Substitutions in a minibinder against bacterial TsaE

Target, the tRNA threonylcarbamoyladenosine biosynthesis protein TsaE: MPILQEGELDIISHSAEQTRRLGVRLGQLLQPGDVVCLSGDLGAGKTVFTSGIGIGWGSRVPVTSPTFNLVQQYTRDEDDVILYHMDCYRLGGAEDVESIGFDDLLDGSGPLIIEWPERIEDALPEDVLWVDIHVIEEGRRNFIFEATSKHYQKLIDSFREKAFGF

Starting design, an 86-residue minibinder: PSKVDQFYEKFDKAYRALLEMMENESLMEDKEIVREAVENYYAAAAILKELKKELPEEEFEEVAIWALDEGEREFMKKVIKVYENM

Predicted complex (target, then binder):
Amino acid sequence: MPILQEGELDIISHSAEQTRRLGVRLGQLLQPGDVVCLSGDLGAGKTVFTSGIGIGWGSRVPVTSPTFNLVQQYTRDEDDVILYHMDCYRLGGAEDVESIGFDDLLDGSGPLIIEWPERIEDALPEDVLWVDIHVIEEGRRNFIFEATSKHYQKLIDSFREKAFGF
Amino acid sequence: PSKVDQFYEKFDKAYRALLEMMENESLMEDKEIVREAVENYYAAAAILKELKKELPEEEFEEVAIWALDEGEREFMKKVIKVYENM
């Protein structure tokens, strides 16, 4: 049962399809400058959720975790906005992102999704949307959306409203 | 399985088929995908209507969070029209 506090949303996903749908819903709401920090263990569903984000945002190609590049860029048909997807799994610290111009990604030009944000904790901006995914049992995942700024609190509120379309 | 579990099963089948067609509208020519989306959607909607009568409001809202949003319902209407003409 979700615990509803201002700036916090707790949802249980019961399948990979529900996890993907949460991603679609978030992707539809992302704006240039939004930063999403996606935390969760291996196998928690980050890839399924991120693929959903790509669909909801309108990406021309499927959004997948980068294999050889730290950051992947995605386009959509409706405008010139770029979706950035960064997977920090193999990084050891904030220094590893300084040389690639990480601060330029934070300039507000497009949404930025960061997997394994803990690996670069000291480089992260203070104002982000946190999405924590916890494995409950086979097939079931607990999604906790959390933010302190009014901007991301409104995004969470919009996310909640789209879910109840009856 | 519980009625809630039955709802999740039917809805997931419908949503998977719907999402495939939203990504590639030419798939609406595939009668099996259209049938999968529409028939499972109707089954899920029927179960959800029963659950609204049976569950406390708080528990019902936790289930209903998975219902289609406005944009998804609009696309499903297009799919239903195709289904009806099959």

Binder helix 1 lies against target H14, S15, E17, R20, R21 and I55. Binder helix 4 reaches target M1, strand residues I11 and S13, helical Q18 and L22, and F164 near the C-terminus. All structures and binding effects described here come from computation and, however plausible, have not been measured. Each trial is made from and compared with the incumbent, the best design so far.

Trial 1. L68->W leaves predicted affinity about the same. In a binder loop, L68 only grazes target R21 and G165, and tryptophan merely brushes R21. The larger ring apparently finds little to pack against, and the starting design remains the incumbent.

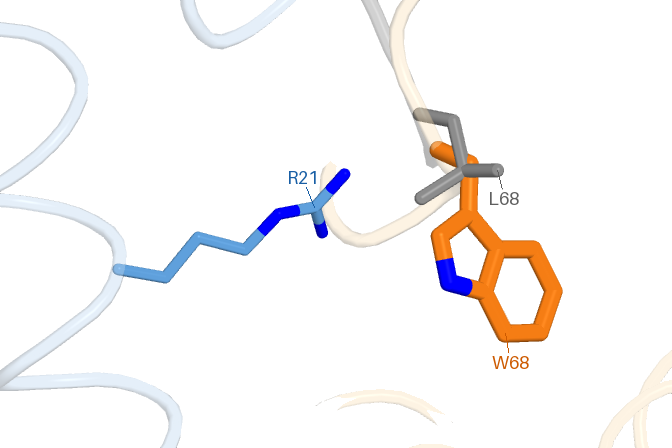
L68->W is shown beside target R21, with the old side chain in gray, the new one in orange and the target in blue. In every panel, a dashed line is a polar contact in that particular model; a bond that most other predictions lack is treated as absent in the text.

Trial 2. With Y15->D/L19->D, the modelled interaction gets weaker. On binder helix 1, Y15 rests against target R21, and L19 against R20 and I55. The variant cannot be placed reliably. Although aspartate might seem suited to nearby arginines, it probably cannot replace the packing of larger side chains; the two effects are not separated here.

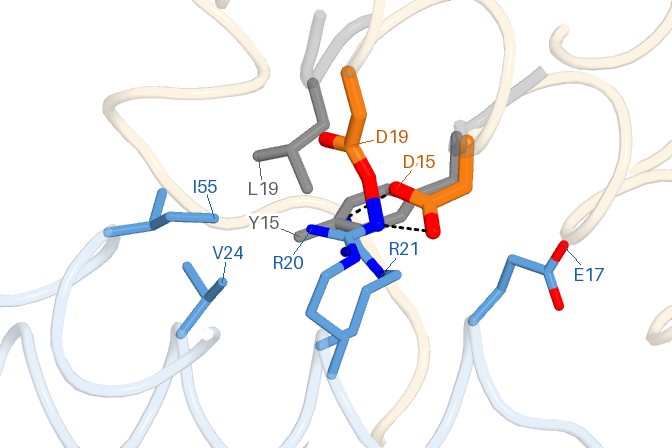
Y15->D/L19->D is shown with target E17, R20, R21, V24 and I55.

Trial 3. E62->F lowers predicted affinity. Binder E62, on helix 4, lies against target M1. Phenylalanine could in principle suit a methionine neighbor, but the variant's binding geometry is uncertain, so the contacts do not explain the loss.

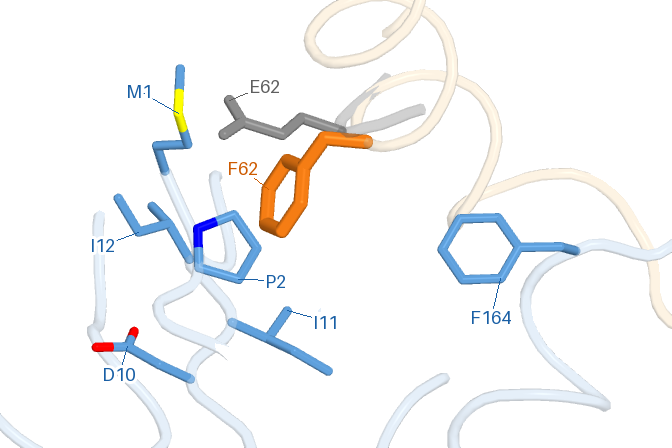
E62->F is laid onto the earlier design's pose, with target M1, P2, D10, I11, I12 and F164.

Trial 4. Y15->Q makes the modelled interaction weaker. It removes the binder ring that lies against target R21, and no dependable arrangement of the complex emerges. Together with trial 2, this suggests that the arginine favors a broad aromatic face over a smaller polar group.

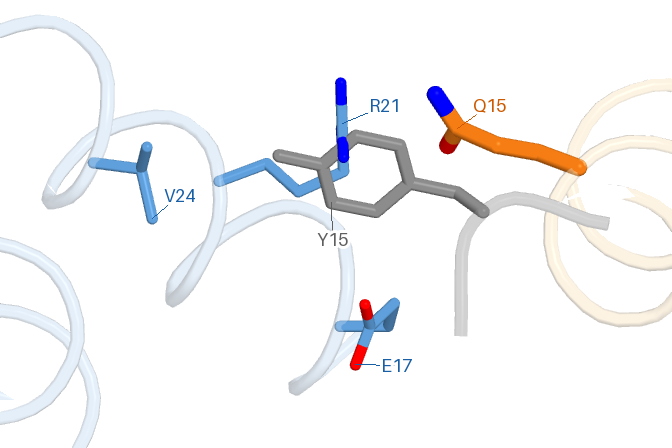
Y15->Q is shown with target E17, R21 and V24.

Trial 5. For R16->A, predicted affinity is higher. Binder R16, on helix 1, leans on target E17, whereas alanine hardly reaches it. Reduced contact does not itself explain the gain, though removing a long, positive side chain near target R20 may ease crowding or repulsion. This variant becomes the incumbent.

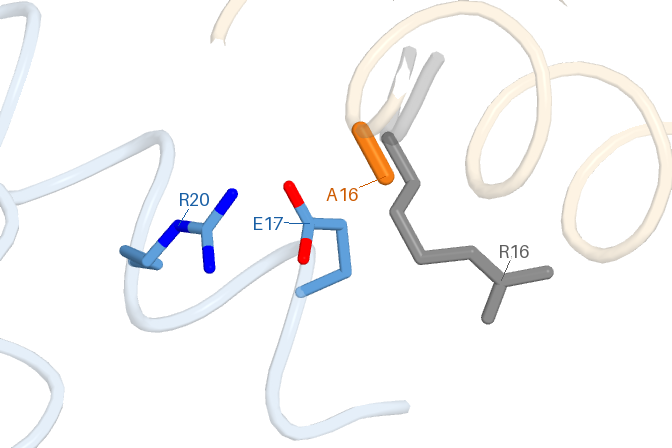
R16->A is shown with target E17 and R20.

Trial 6. L19->A/E62->I gives much lower predicted affinity. In the incumbent, binder L19 sits against target V24 and I55, and binder E62 hydrogen-bonds to the backbone of target M1. The variant has no well-defined placement. Alanine offers less hydrophobic surface and the isoleucine side chain cannot hydrogen-bond, so either or both could be responsible.

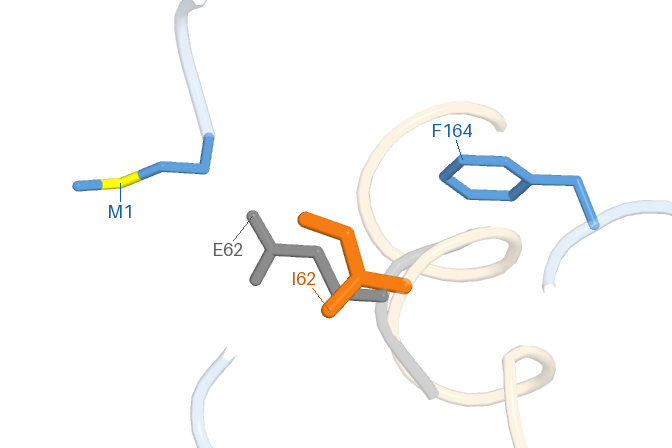
E62->I is laid onto the earlier design's pose, with target M1 and F164.

Trial 7. With I65->W, the modelled interaction gets stronger. Binder I65, on helix 4, contacts target A163 and F164 and hydrogen-bonds through its backbone to R25. Tryptophan instead lies against target P2, I11, L22 and K162 and hydrogen-bonds to the backbone of R160. Elsewhere, binder F7 and F11 gain contact with target F166, and binder L19 with target R20. The indole probably fills a hydrophobic space that isoleucine cannot span, and it is carried forward with A16.

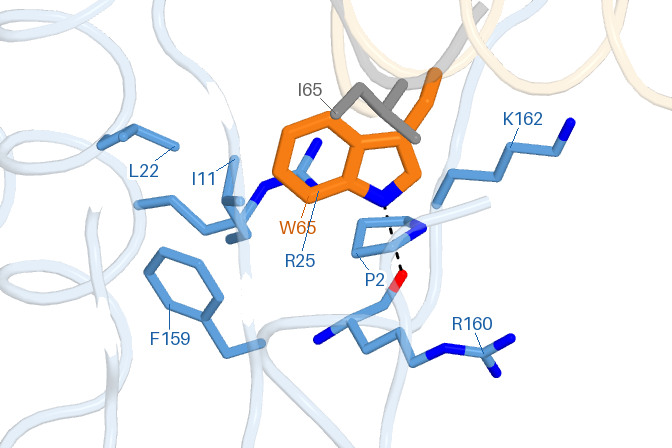
I65->W is shown with target P2, I11, L22, R25, F159, R160 and K162.

Trial 8. N24->D/W65->R makes the modelled interaction far weaker. Binder loop position 24 has no lasting target contact either way. R65 trades the tryptophan's contacts for packing against target F164, while binder A64 loses its packing against F164 and binder R73 its hydrogen bond to that residue's backbone. A poor fit of arginine near target I11 and L22 is the likelier cause, though it is not isolated.

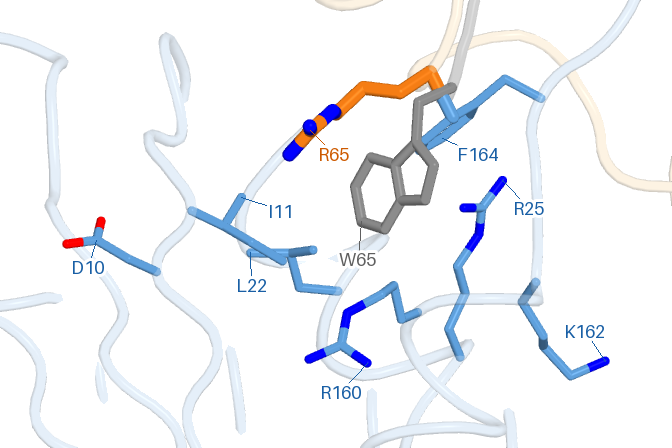
W65->R is shown with target D10, I11, L22, R25, R160, K162 and F164.

Trial 9. After W66->N, predicted affinity is far lower. Binder W66 ends helix 4, nestling among target I11, S13, Q18, R21 and L22, with its backbone hydrogen-bonded to R21. The variant's position on the target is unresolved. Asparagine is presumably too small and polar to bridge the target's strand and helix.

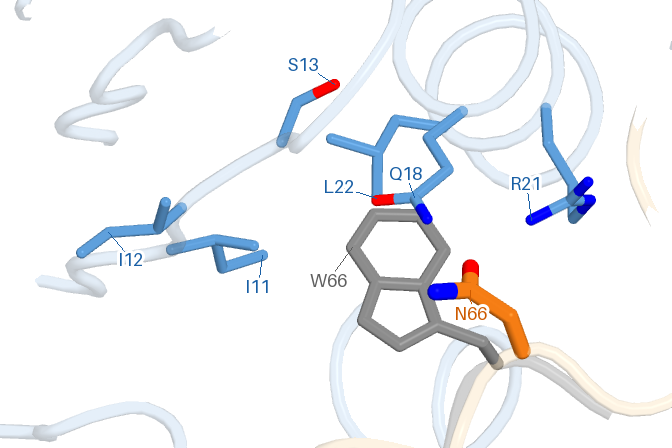
W66->N is shown with target I11, I12, S13, Q18, R21 and L22.

Trial 10. A16->L weakens the modelled interaction. Both side chains only skim target E17, but binder W65 loses its contact with target K162, a distant change that the local contacts do not explain. Since alanine outperforms both arginine and leucine, small size appears to suit this position.

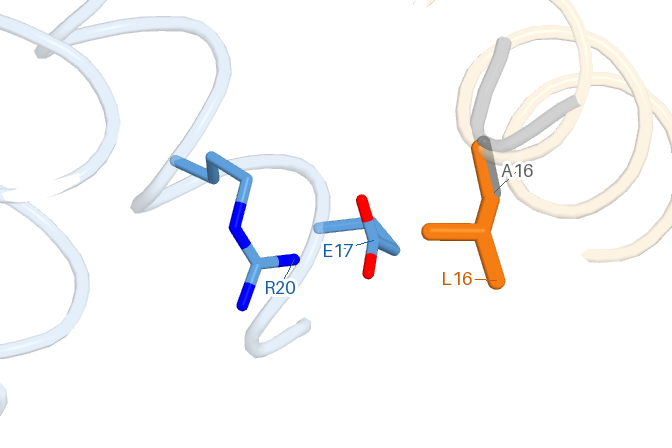
A16->L is shown with target E17 and R20.

Trial 11. D12->Y/E23->L sharply lowers predicted affinity. On binder helix 1, D12 hydrogen-bonds to target S15 and touches E17, while binder E23 rests against target I55. No reliable complex is obtained for the variant. Tyrosine may be too bulky to reproduce the aspartate's hydrogen bond, but the leucine could also contribute.

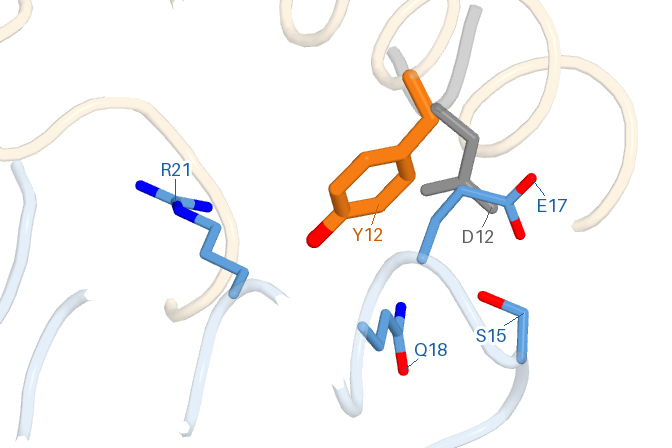
D12->Y is shown with target S15, E17, Q18 and R21.

Trial 12. With W66->E/A67->F, the modelled interaction gets much weaker. Binder W66 spans the surface around target I11 and L22, and binder A67, in the following loop, touches target F166. The variant cannot be positioned with confidence. Loss of the indole could suffice, as trial 9 suggests, so the effect of the phenylalanine remains unknown.

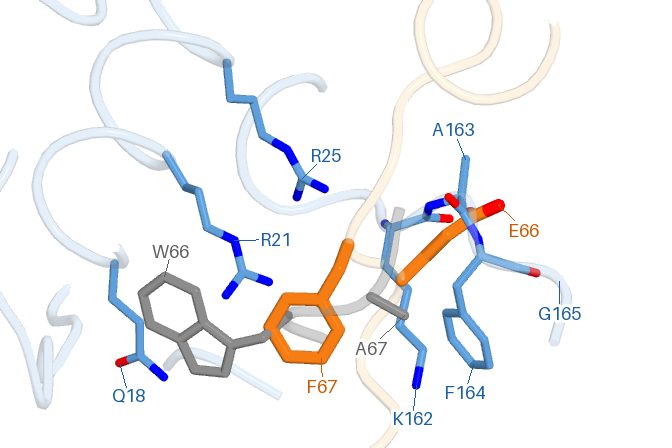
W66->E/A67->F is laid onto the earlier design's pose, with target Q18, R21, R25, K162, A163, F164 and G165.

Trial 13. W66->D leaves predicted affinity far lower. The ring that covers target I11 and L22 is gone, and the binding mode becomes uncertain. Any attraction to target R21 seems insufficient to compensate. Every smaller, polar replacement tried here fares poorly, pointing to a need for broad nonpolar packing.

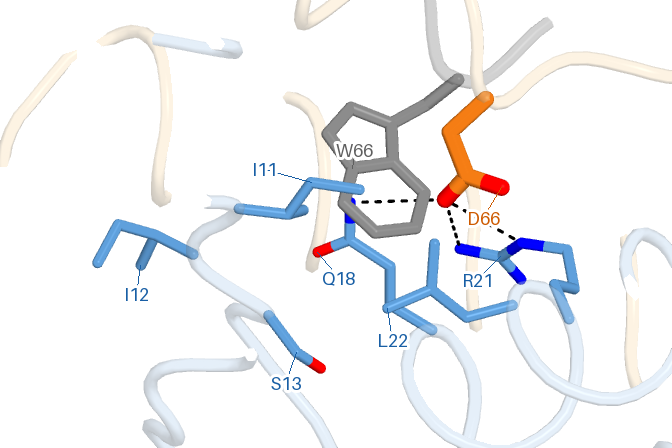
W66->D is shown with target I11, I12, S13, Q18, R21 and L22.

Trial 14. D12->H/E61->W greatly weakens the modelled interaction. Binder D12 supplies the hydrogen bond to target S15, whereas binder E61, on helix 4, only brushes target M1 and K162. The new contacts cannot be assigned reliably. As in trial 11, losing the aspartate is a plausible cause, but neither trial changes it alone.

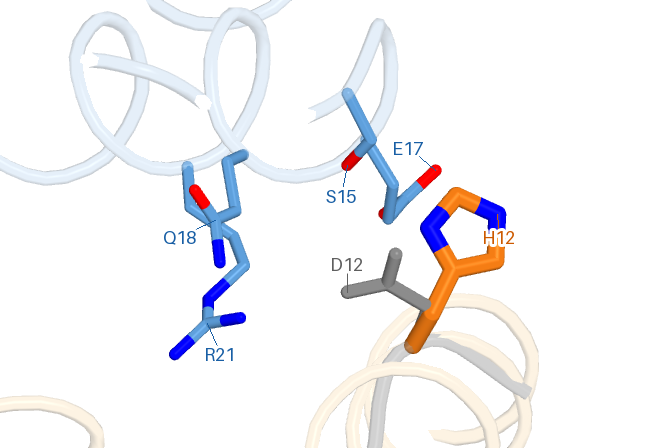
D12->H is laid onto the earlier design's pose, with target S15, E17, Q18 and R21.

Trial 15. With D5->E/F11->M, predicted affinity is far higher. On binder helix 1, position 5 makes no persistent target contact before or after, and M11 lies against target F166 as F11 does. Binder R73 loses its hydrogen bond to the backbone of target F164. These contacts do not explain the gain. Flexible methionine may accommodate F166 better, but neither substitution can be credited alone. Both enter the incumbent.

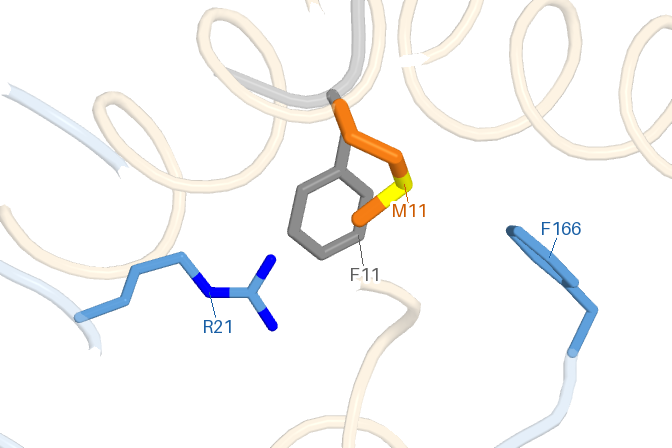
F11->M is shown with target R21 and F166.

The best design overall carries D5->E/F11->M/R16->A/I65->W. Its predicted affinity is far higher than that of the starting design, and its interface is modelled with confidence.

Final sequence: PSKVEQFYEKMDKAYAALLEMMENESLMEDKEIVREAVENYYAAAAILKELKKELPEEEFEEVAWWALDEGEREFMKKVIKVYENM

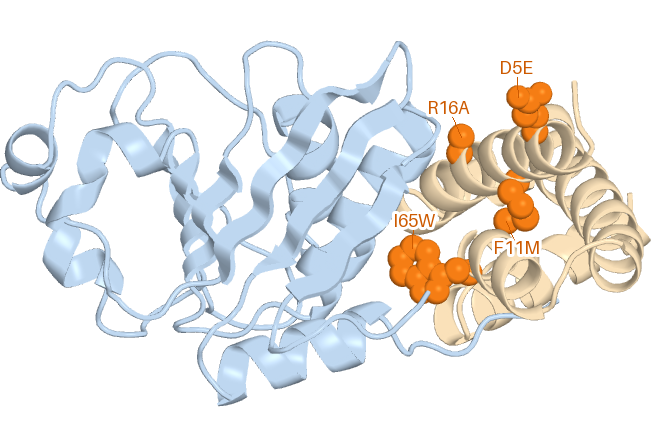
The whole final complex is shown with the target in pale blue, the binder in pale orange and the side chains that differ from the start as orange spheres.

Against this target, the predictions favor large aromatic side chains at binder positions 65 and 66. Both tryptophans cover target I11 and L22, with W65 also reaching R25 and F159, and W66 reaching Q18 and R21. On binder helix 1, they favor an aromatic residue at 15 against target R21 and a small one at 16. Support is less direct, coming from paired substitutions, for aspartate at 12 beside target S15, leucine at 19 against target V24 and I55, and methionine at 11 together with glutamate at 5.

The final model also encloses target F166 in a largely nonpolar pocket that includes binder F7, M11, Y41, A44, A45, L48 and A67. Binder D69 and E72 form salt bridges with target R25 and R21, respectively, although no trial tests them.

The predictions disfavor smaller polar or acidic residues at binder positions 15 and 66, even with target arginines nearby, as well as bulk at 16 and phenylalanine at 62. Arginine at 65, shorter side chains at 19 and rings at 12 are probably also best avoided.